Interviewer: The target is a bacterial thioredoxin-like fold domain-containing protein.

Target sequence: MTFAAILEPEKILLEVVYKADYCLLCLYMDQTVQEVIKRYQGFVDYRRVEFLRGDGRRRFLELSYSLYGEKGVHQQFRVAPVPSLFIDGELVFDAIPPVFELEEAIEEAIGNRR

Starting minibinder: MSPDEKVLFKDFKEYAREFLFDQKEKAGLSDDEFESYYNELVDLFENGNYDEADAILDRLEALQ

Here is the predicted structure of the unmutated complex.
Amino acid sequence: MTFAAILEPEKILLEVVYKADYCLLCLYMDQTVQEVIKRYQGFVDYRRVEFLRGDGRRRFLELSYSLYGEKGVHQQFRVAPVPSLFIDGELVFDAIPPVFELEEAIEEAIGNRR
Amino acid sequence: MSPDEKVLFKDFKEYAREFLFDQKEKAGLSDDEFESYYNELVDLFENGNYDEADAILDRLEALQ
Repeated sequence: MTFAAILEPEKILLEVVYKADYCLLCLYMDQTVQEVIKRYQGFVDYRRVEFLRGDGRRRFLELSYSLYGEKGVHQQFRVAPVPSLFIDGELVFDAIPPVFELEEAIEEAIGNRR
Repeated sequence: MSPDEKVLFKDFKEYAREFLFDQKEKAGLSDDEFESYYNELVDLFENGNYDEADAILDRLEALQ
């Protein structure tokens, strides 16, 4: 066991692919995730991937590449679903999940880190 | 425009329009300002000037 592992427990990363506030499904997924992760303080980092602004554009393309490869994205215009939830860079939900399914996915990801 | 950004262009044009419509209501943009900003944002994105497009959007948000 390393000193860093004792002092800085590795958090899982949750990312919601987020278009804009006028996208109601994006708003509702973001709200659902934010409410649920309150129970997992200390275990979860959360961010919105606002894919039409700033660094979110690059991250969105990275996530899309992980799903479809560079050719799938560039030649077939295949991209990550909007909205969607990724955990540690893997697509977990492409629709707003029920709270219990989201909790199970978070707990499984936390358990896999340990 | 790079291949990456081609996949986003239609969505960006819709985003710029919706963003500016919201700014027109909240910050009092004229119709002429709306058209000028929209054309500038689209031209910047189409020419790969993404940081400049983001800077315009950031400035407009700061006016609220």

All structures and binding outcomes here come from computation, not experiment.

The first variant combines P3H, Y15K and L57Q. In the starting binder, P3 touches target H74, Y15 lies against target A20, L52 and R53, hydrogen-bonding to that arginine, and L57 also meets R53. What happens?

Designer: It is a far poorer predicted binder, so the start remains the incumbent, our best design so far. The binder docks differently: H3 has no stable partner, K15 grazes target L27 and Q31, and Q57 hydrogen-bonds to the backbone of target Y22 and L24. Lost packing around R53 may contribute, but no single mutation can be blamed.

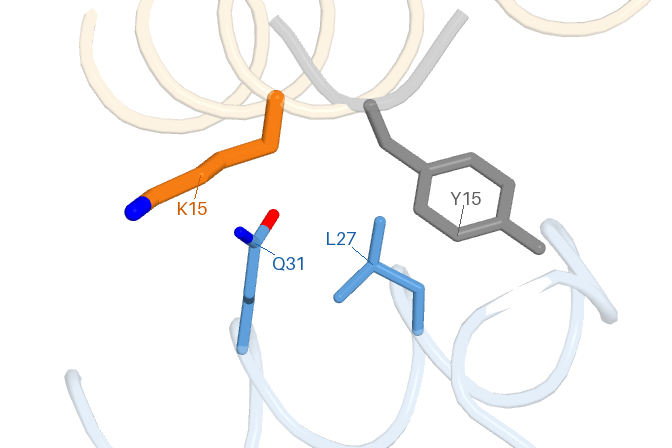
Y15K near target L27 and Q31, with the old binder overlaid on the new pose, the old side chain gray, the new one orange and target residues blue. Here and below, any dashes link polar atoms that lie close in one sampled model; the text counts only contacts that most of the models share.

Interviewer: What about P3Q, D4I and F45Q? Binder P3 touches target H74, D4 contacts target L61 and hydrogen-bonds to Y65 and H74, and F45 only brushes target R57.

Designer: Predicted binding is about the same, and the incumbent stays. Q3 meets target F77, I4 meets target V73, and Q45 skims target L52. The new packing may offset the lost hydrogen bonds.

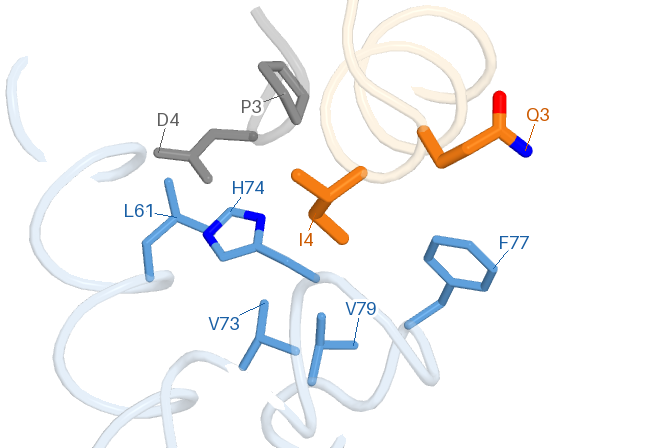
D4I and P3Q with target L61, V73, H74, F77 and V79, the old binder overlaid on the new pose.

Interviewer: Binder E18 rests against target Y22. What does reversing its charge with E18R do?

Designer: It gives a comparable predicted binder and isn't kept. R18 still leans on Y22, suggesting that either long side chain serves. Salt bridges from binder E14 to target K19 and binder D54 to target R57 disappear at little apparent cost.

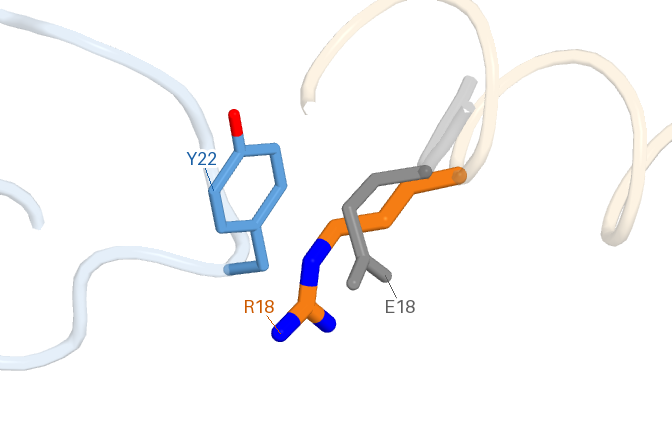
E18R beside target Y22.

Interviewer: And L57P, where the leucine in the binder's third helix touches target R53?

Designer: That is a much poorer predicted binder, with no reliable docking arrangement. Proline lacks the backbone hydrogen needed for helical hydrogen bonding, so it probably distorts this helix.

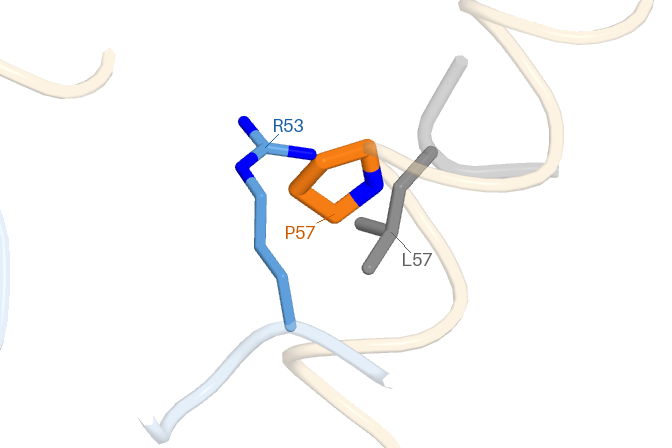
L57P with target R53.

Interviewer: Binder D54 forms a salt bridge with target R57 and a hydrogen bond to the backbone of target G54. How does D54S fare?

Designer: The variant is a poorer predicted binder. Serine keeps the hydrogen bond but loses the bridge. Since E18R loses that bridge harmlessly, what matters may be negative charge near the target's arginines generally.

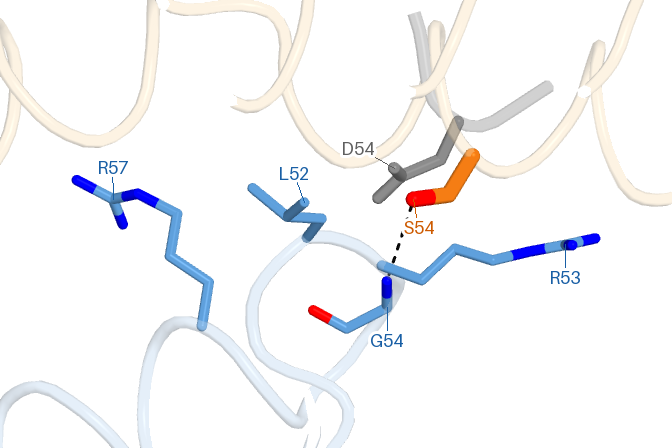
D54S among target L52, R53, G54 and R57.

Interviewer: What if the leucine against target R53 becomes methionine, L57M?

Designer: This makes a better predicted binder and becomes the incumbent. M57 still contacts R53, while binder D54 loses its bridge to target R57. The contacts don't explain the gain, though flexible methionine may fit the arginine's hydrocarbon stem more closely.

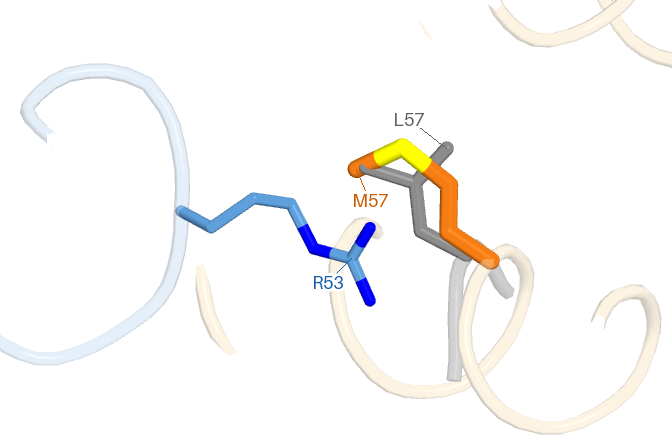
L57M beside target R53.

Interviewer: In that incumbent, L8 on the first helix sits among target F51, R57, F60 and L61. What comes of L8E?

Designer: A far poorer predicted binder. E8 retains only R57, and binder D4 loses its hydrogen bonds to target Y65 and H74. Burying a carboxylate in this largely hydrophobic patch is probably costly, even with an arginine nearby.

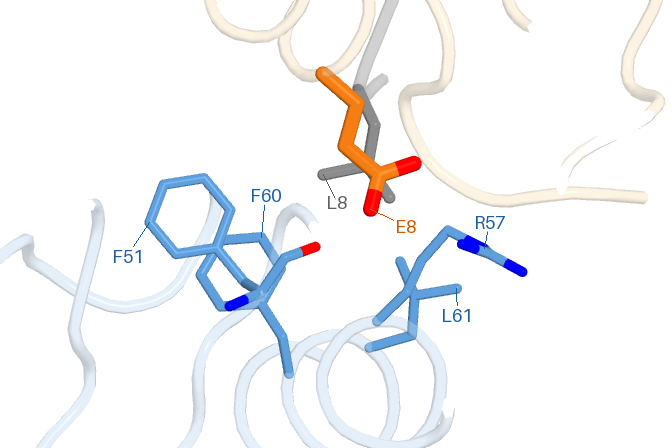
L8E with target F51, R57, F60 and L61.

Interviewer: Y15H changes the binder ring that lies against target A20, L52 and R53 and hydrogen-bonds to R53. What is the result?

Designer: It is a much poorer predicted binder. H15 keeps target L52 and hydrogen-bonds to target Y22, but leaves A20 and R53. Binder D11 also loses its bridge to target K19. Histidine seems too short or too polar to cover the same surface.

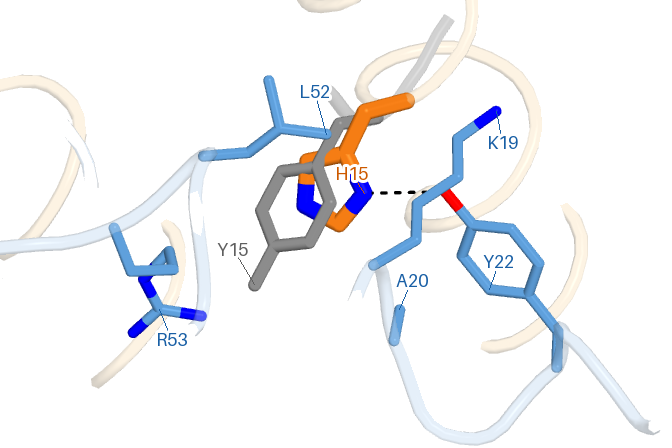
Y15H with target K19, A20, Y22, L52 and R53.

Interviewer: How about L8V, at the leucine contacting target F51, R57, F60 and L61?

Designer: Valine makes a poorer predicted binder, though the drop is smaller than with glutamate. It touches the phenylalanines but misses R57 and L61, which suggests that the position needs reach as well as hydrophobicity.

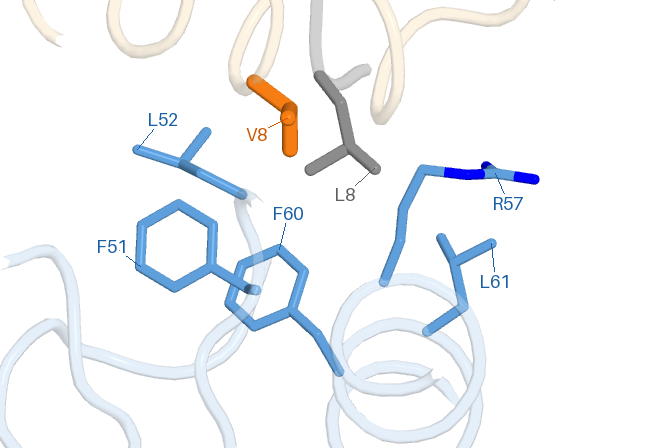
L8V with target F51, L52, R57, F60 and L61.

Interviewer: Binder M57 lies along target R53. What does M57K do?

Designer: The result is a poorer predicted binder, so methionine stays. K57 hydrogen-bonds to the backbone of target L52 but brings positive charge close to R53, and repulsion probably outweighs that bond. R53 also loses its packing with binder Y15 and a salt bridge with binder D54.

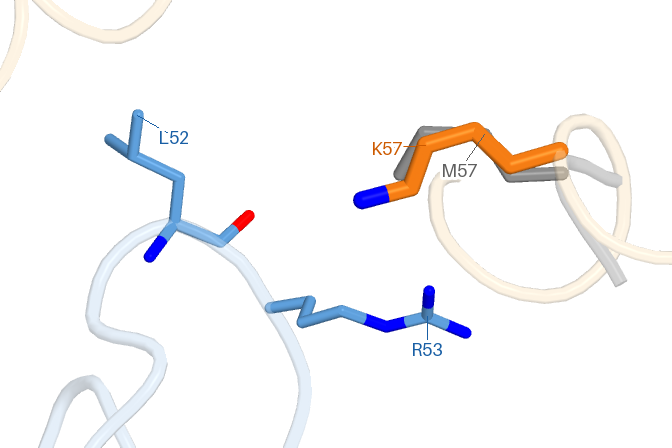
M57K beside target L52 and R53.

Interviewer: Take L8F, D11E and D58A together. Binder L8 occupies the patch around target F60, D11 pairs with target K19 and touches L52, and D58 pairs with target R53.

Designer: Together they give a far poorer predicted binder. F8 keeps leucine's partners, and E11 keeps aspartate's while adding target F51, but A58 hardly reaches R53. The missing salt bridge or crowding by the larger side chains could be responsible; this variant can't separate them.

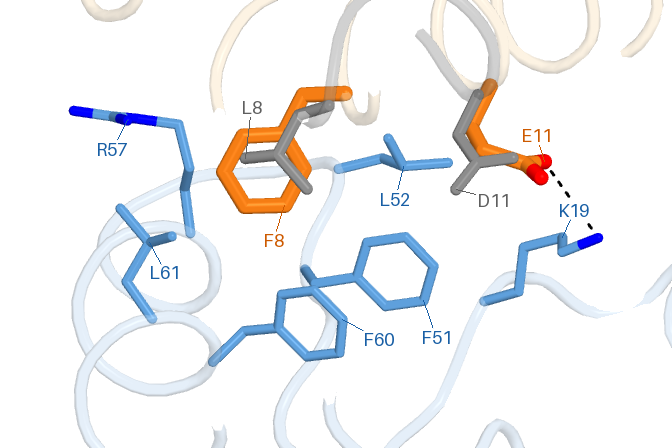
L8F and D11E with target K19, F51, L52, R57, F60 and L61.

Interviewer: Another variant carries L8R, E14L and M57Y. Binder L8 sits in that same patch, E14 pairs with target K19 and touches Y22, and M57 meets target R53. How does it compare?

Designer: It is a much poorer predicted binder, and its placement is too uncertain to read contacts from. Arginine in a hydrophobic patch beside target R57 is a plausible cause, although the other mutations may contribute.

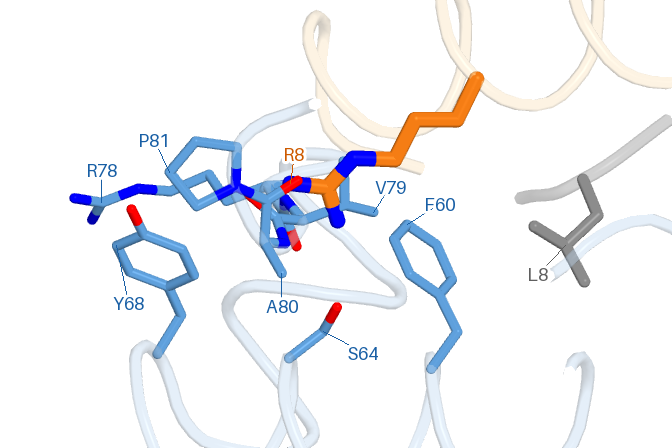
L8R, with the variant overlaid on the earlier design's pose, near target F60, S64, Y68, R78, V79, A80 and P81.

Interviewer: What about D11L, Y50F and I56V? Binder D11 bridges to target K19 and touches L52, Y50 rests on target R57, and I56 has no lasting target contact.

Designer: This is a far better predicted binder, and all three mutations join M57 in the new incumbent. L11 nestles against target L52, F60 and V79, F50 keeps R57, and V56 stays off the interface. Binder K10 gains contact with target F77, and binder Y15 with target K19. Extending the hydrophobic interface at position 11 is probably worth more than the salt bridge, but that mutation isn't isolated.

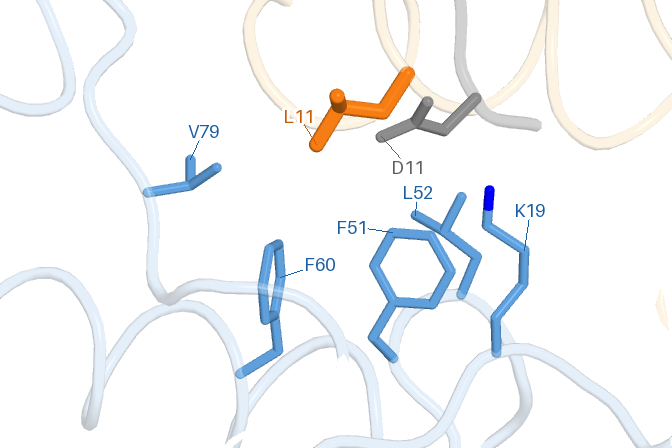
D11L with target K19, F51, L52, F60 and V79.

Interviewer: F50 now rests on target R57. What happens on reverting it with F50Y?

Designer: Predicted binding is essentially unchanged, and the incumbent keeps F50. Tyrosine also contacts R57, so the hydroxyl seems unimportant. That points to D11L, I56V or both as the source of the preceding gain.

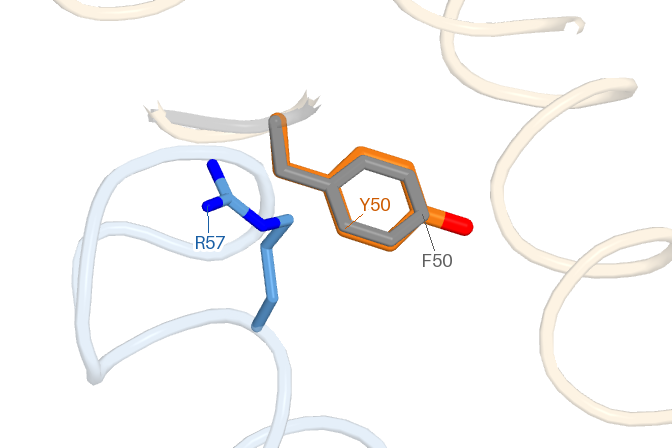
F50Y beside target R57.

Interviewer: And F9L, K10H and D43S? Of these binder residues, only K10 steadily touches the target, at F77.

Designer: They yield a far poorer predicted binder. H10 still meets F77, and L9 and S43 remain off the interface. Binder L8 loses target L52 and F60, and binder Y15 loses its packing against target R53. Contacts at the mutated positions don't explain this; the binder's own helix packing may be disturbed.

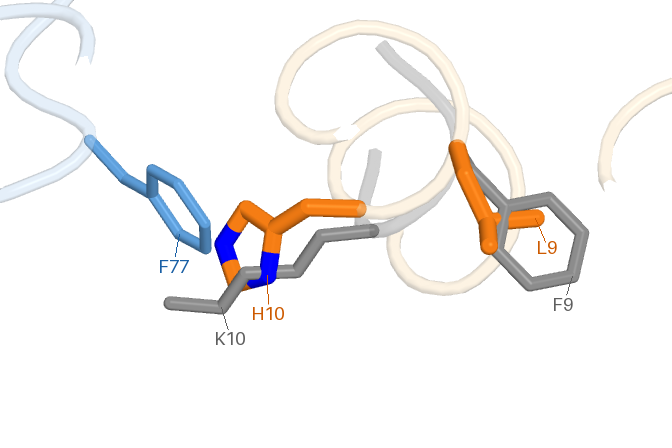
K10H and F9L with target F77.

Interviewer: Binder D4 touches target L61 and hydrogen-bonds to target Y65 and H74. What does D4L do?

Designer: It makes a much poorer predicted binder. L4 contacts L61 and H74 but cannot form those hydrogen bonds, and binder L8 and L11 both lose target L52. Aspartate probably helps position the first helix. D4I is tolerated in the earlier combination, perhaps because different packing and its companion mutations compensate.

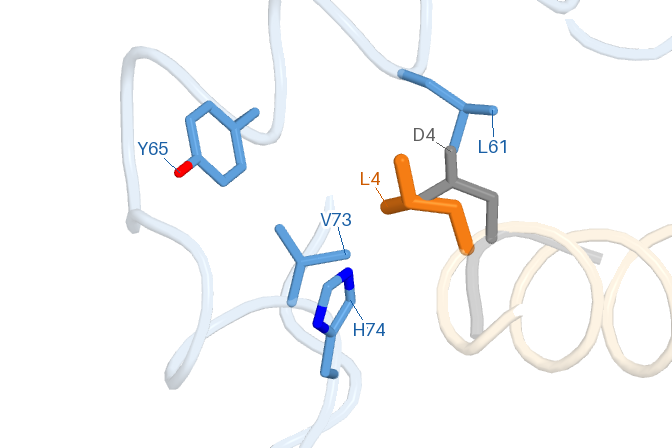
D4L with target L61, Y65, V73 and H74.

Interviewer: Which design is best overall?

Designer: The incumbent carrying D11L, Y50F, I56V and L57M, a far better predicted binder than the start.

Final sequence: MSPDEKVLFKLFKEYAREFLFDQKEKAGLSDDEFESYYNELVDLFENGNFDEADAVMDRLEALQ

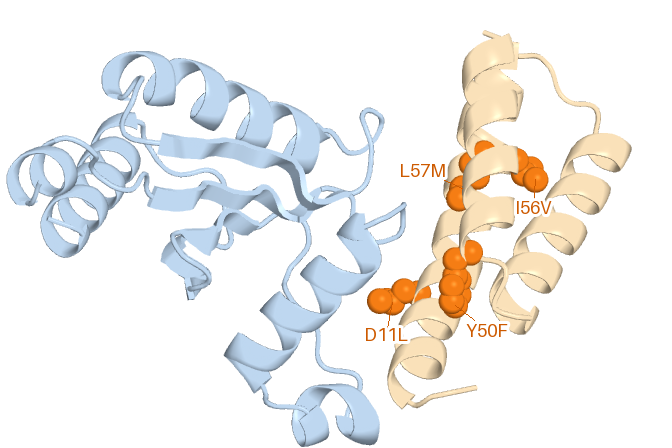
The whole final complex, with the target pale blue, the binder pale orange and side chains that differ from the start as orange spheres.

Interviewer: What does this target want from a binder?

Designer: The predictions favor a first helix presenting leucines at 8 and 11 to the hydrophobic surface formed by target L52, F60, L61 and V79, although the evidence for L11 comes from combined mutations. On either side, they favor aspartate at 4, hydrogen-bonding to target Y65 and H74, and tyrosine at 15, spanning target L52 and R53.

On the third helix, they favor surrounding target R53 with an uncharged, flexible methionine at 57 and acidic side chains. Binder D54, D58 and E61 all pair with that arginine, though only D54 is tested alone. Binder position 50 accepts phenylalanine or tyrosine, and 18 tolerates glutamate or arginine in the starting design.

The predictions disfavor a charged or shorter side chain at 8, histidine at 15, leucine at 4, serine at 54, and lysine or proline at 57.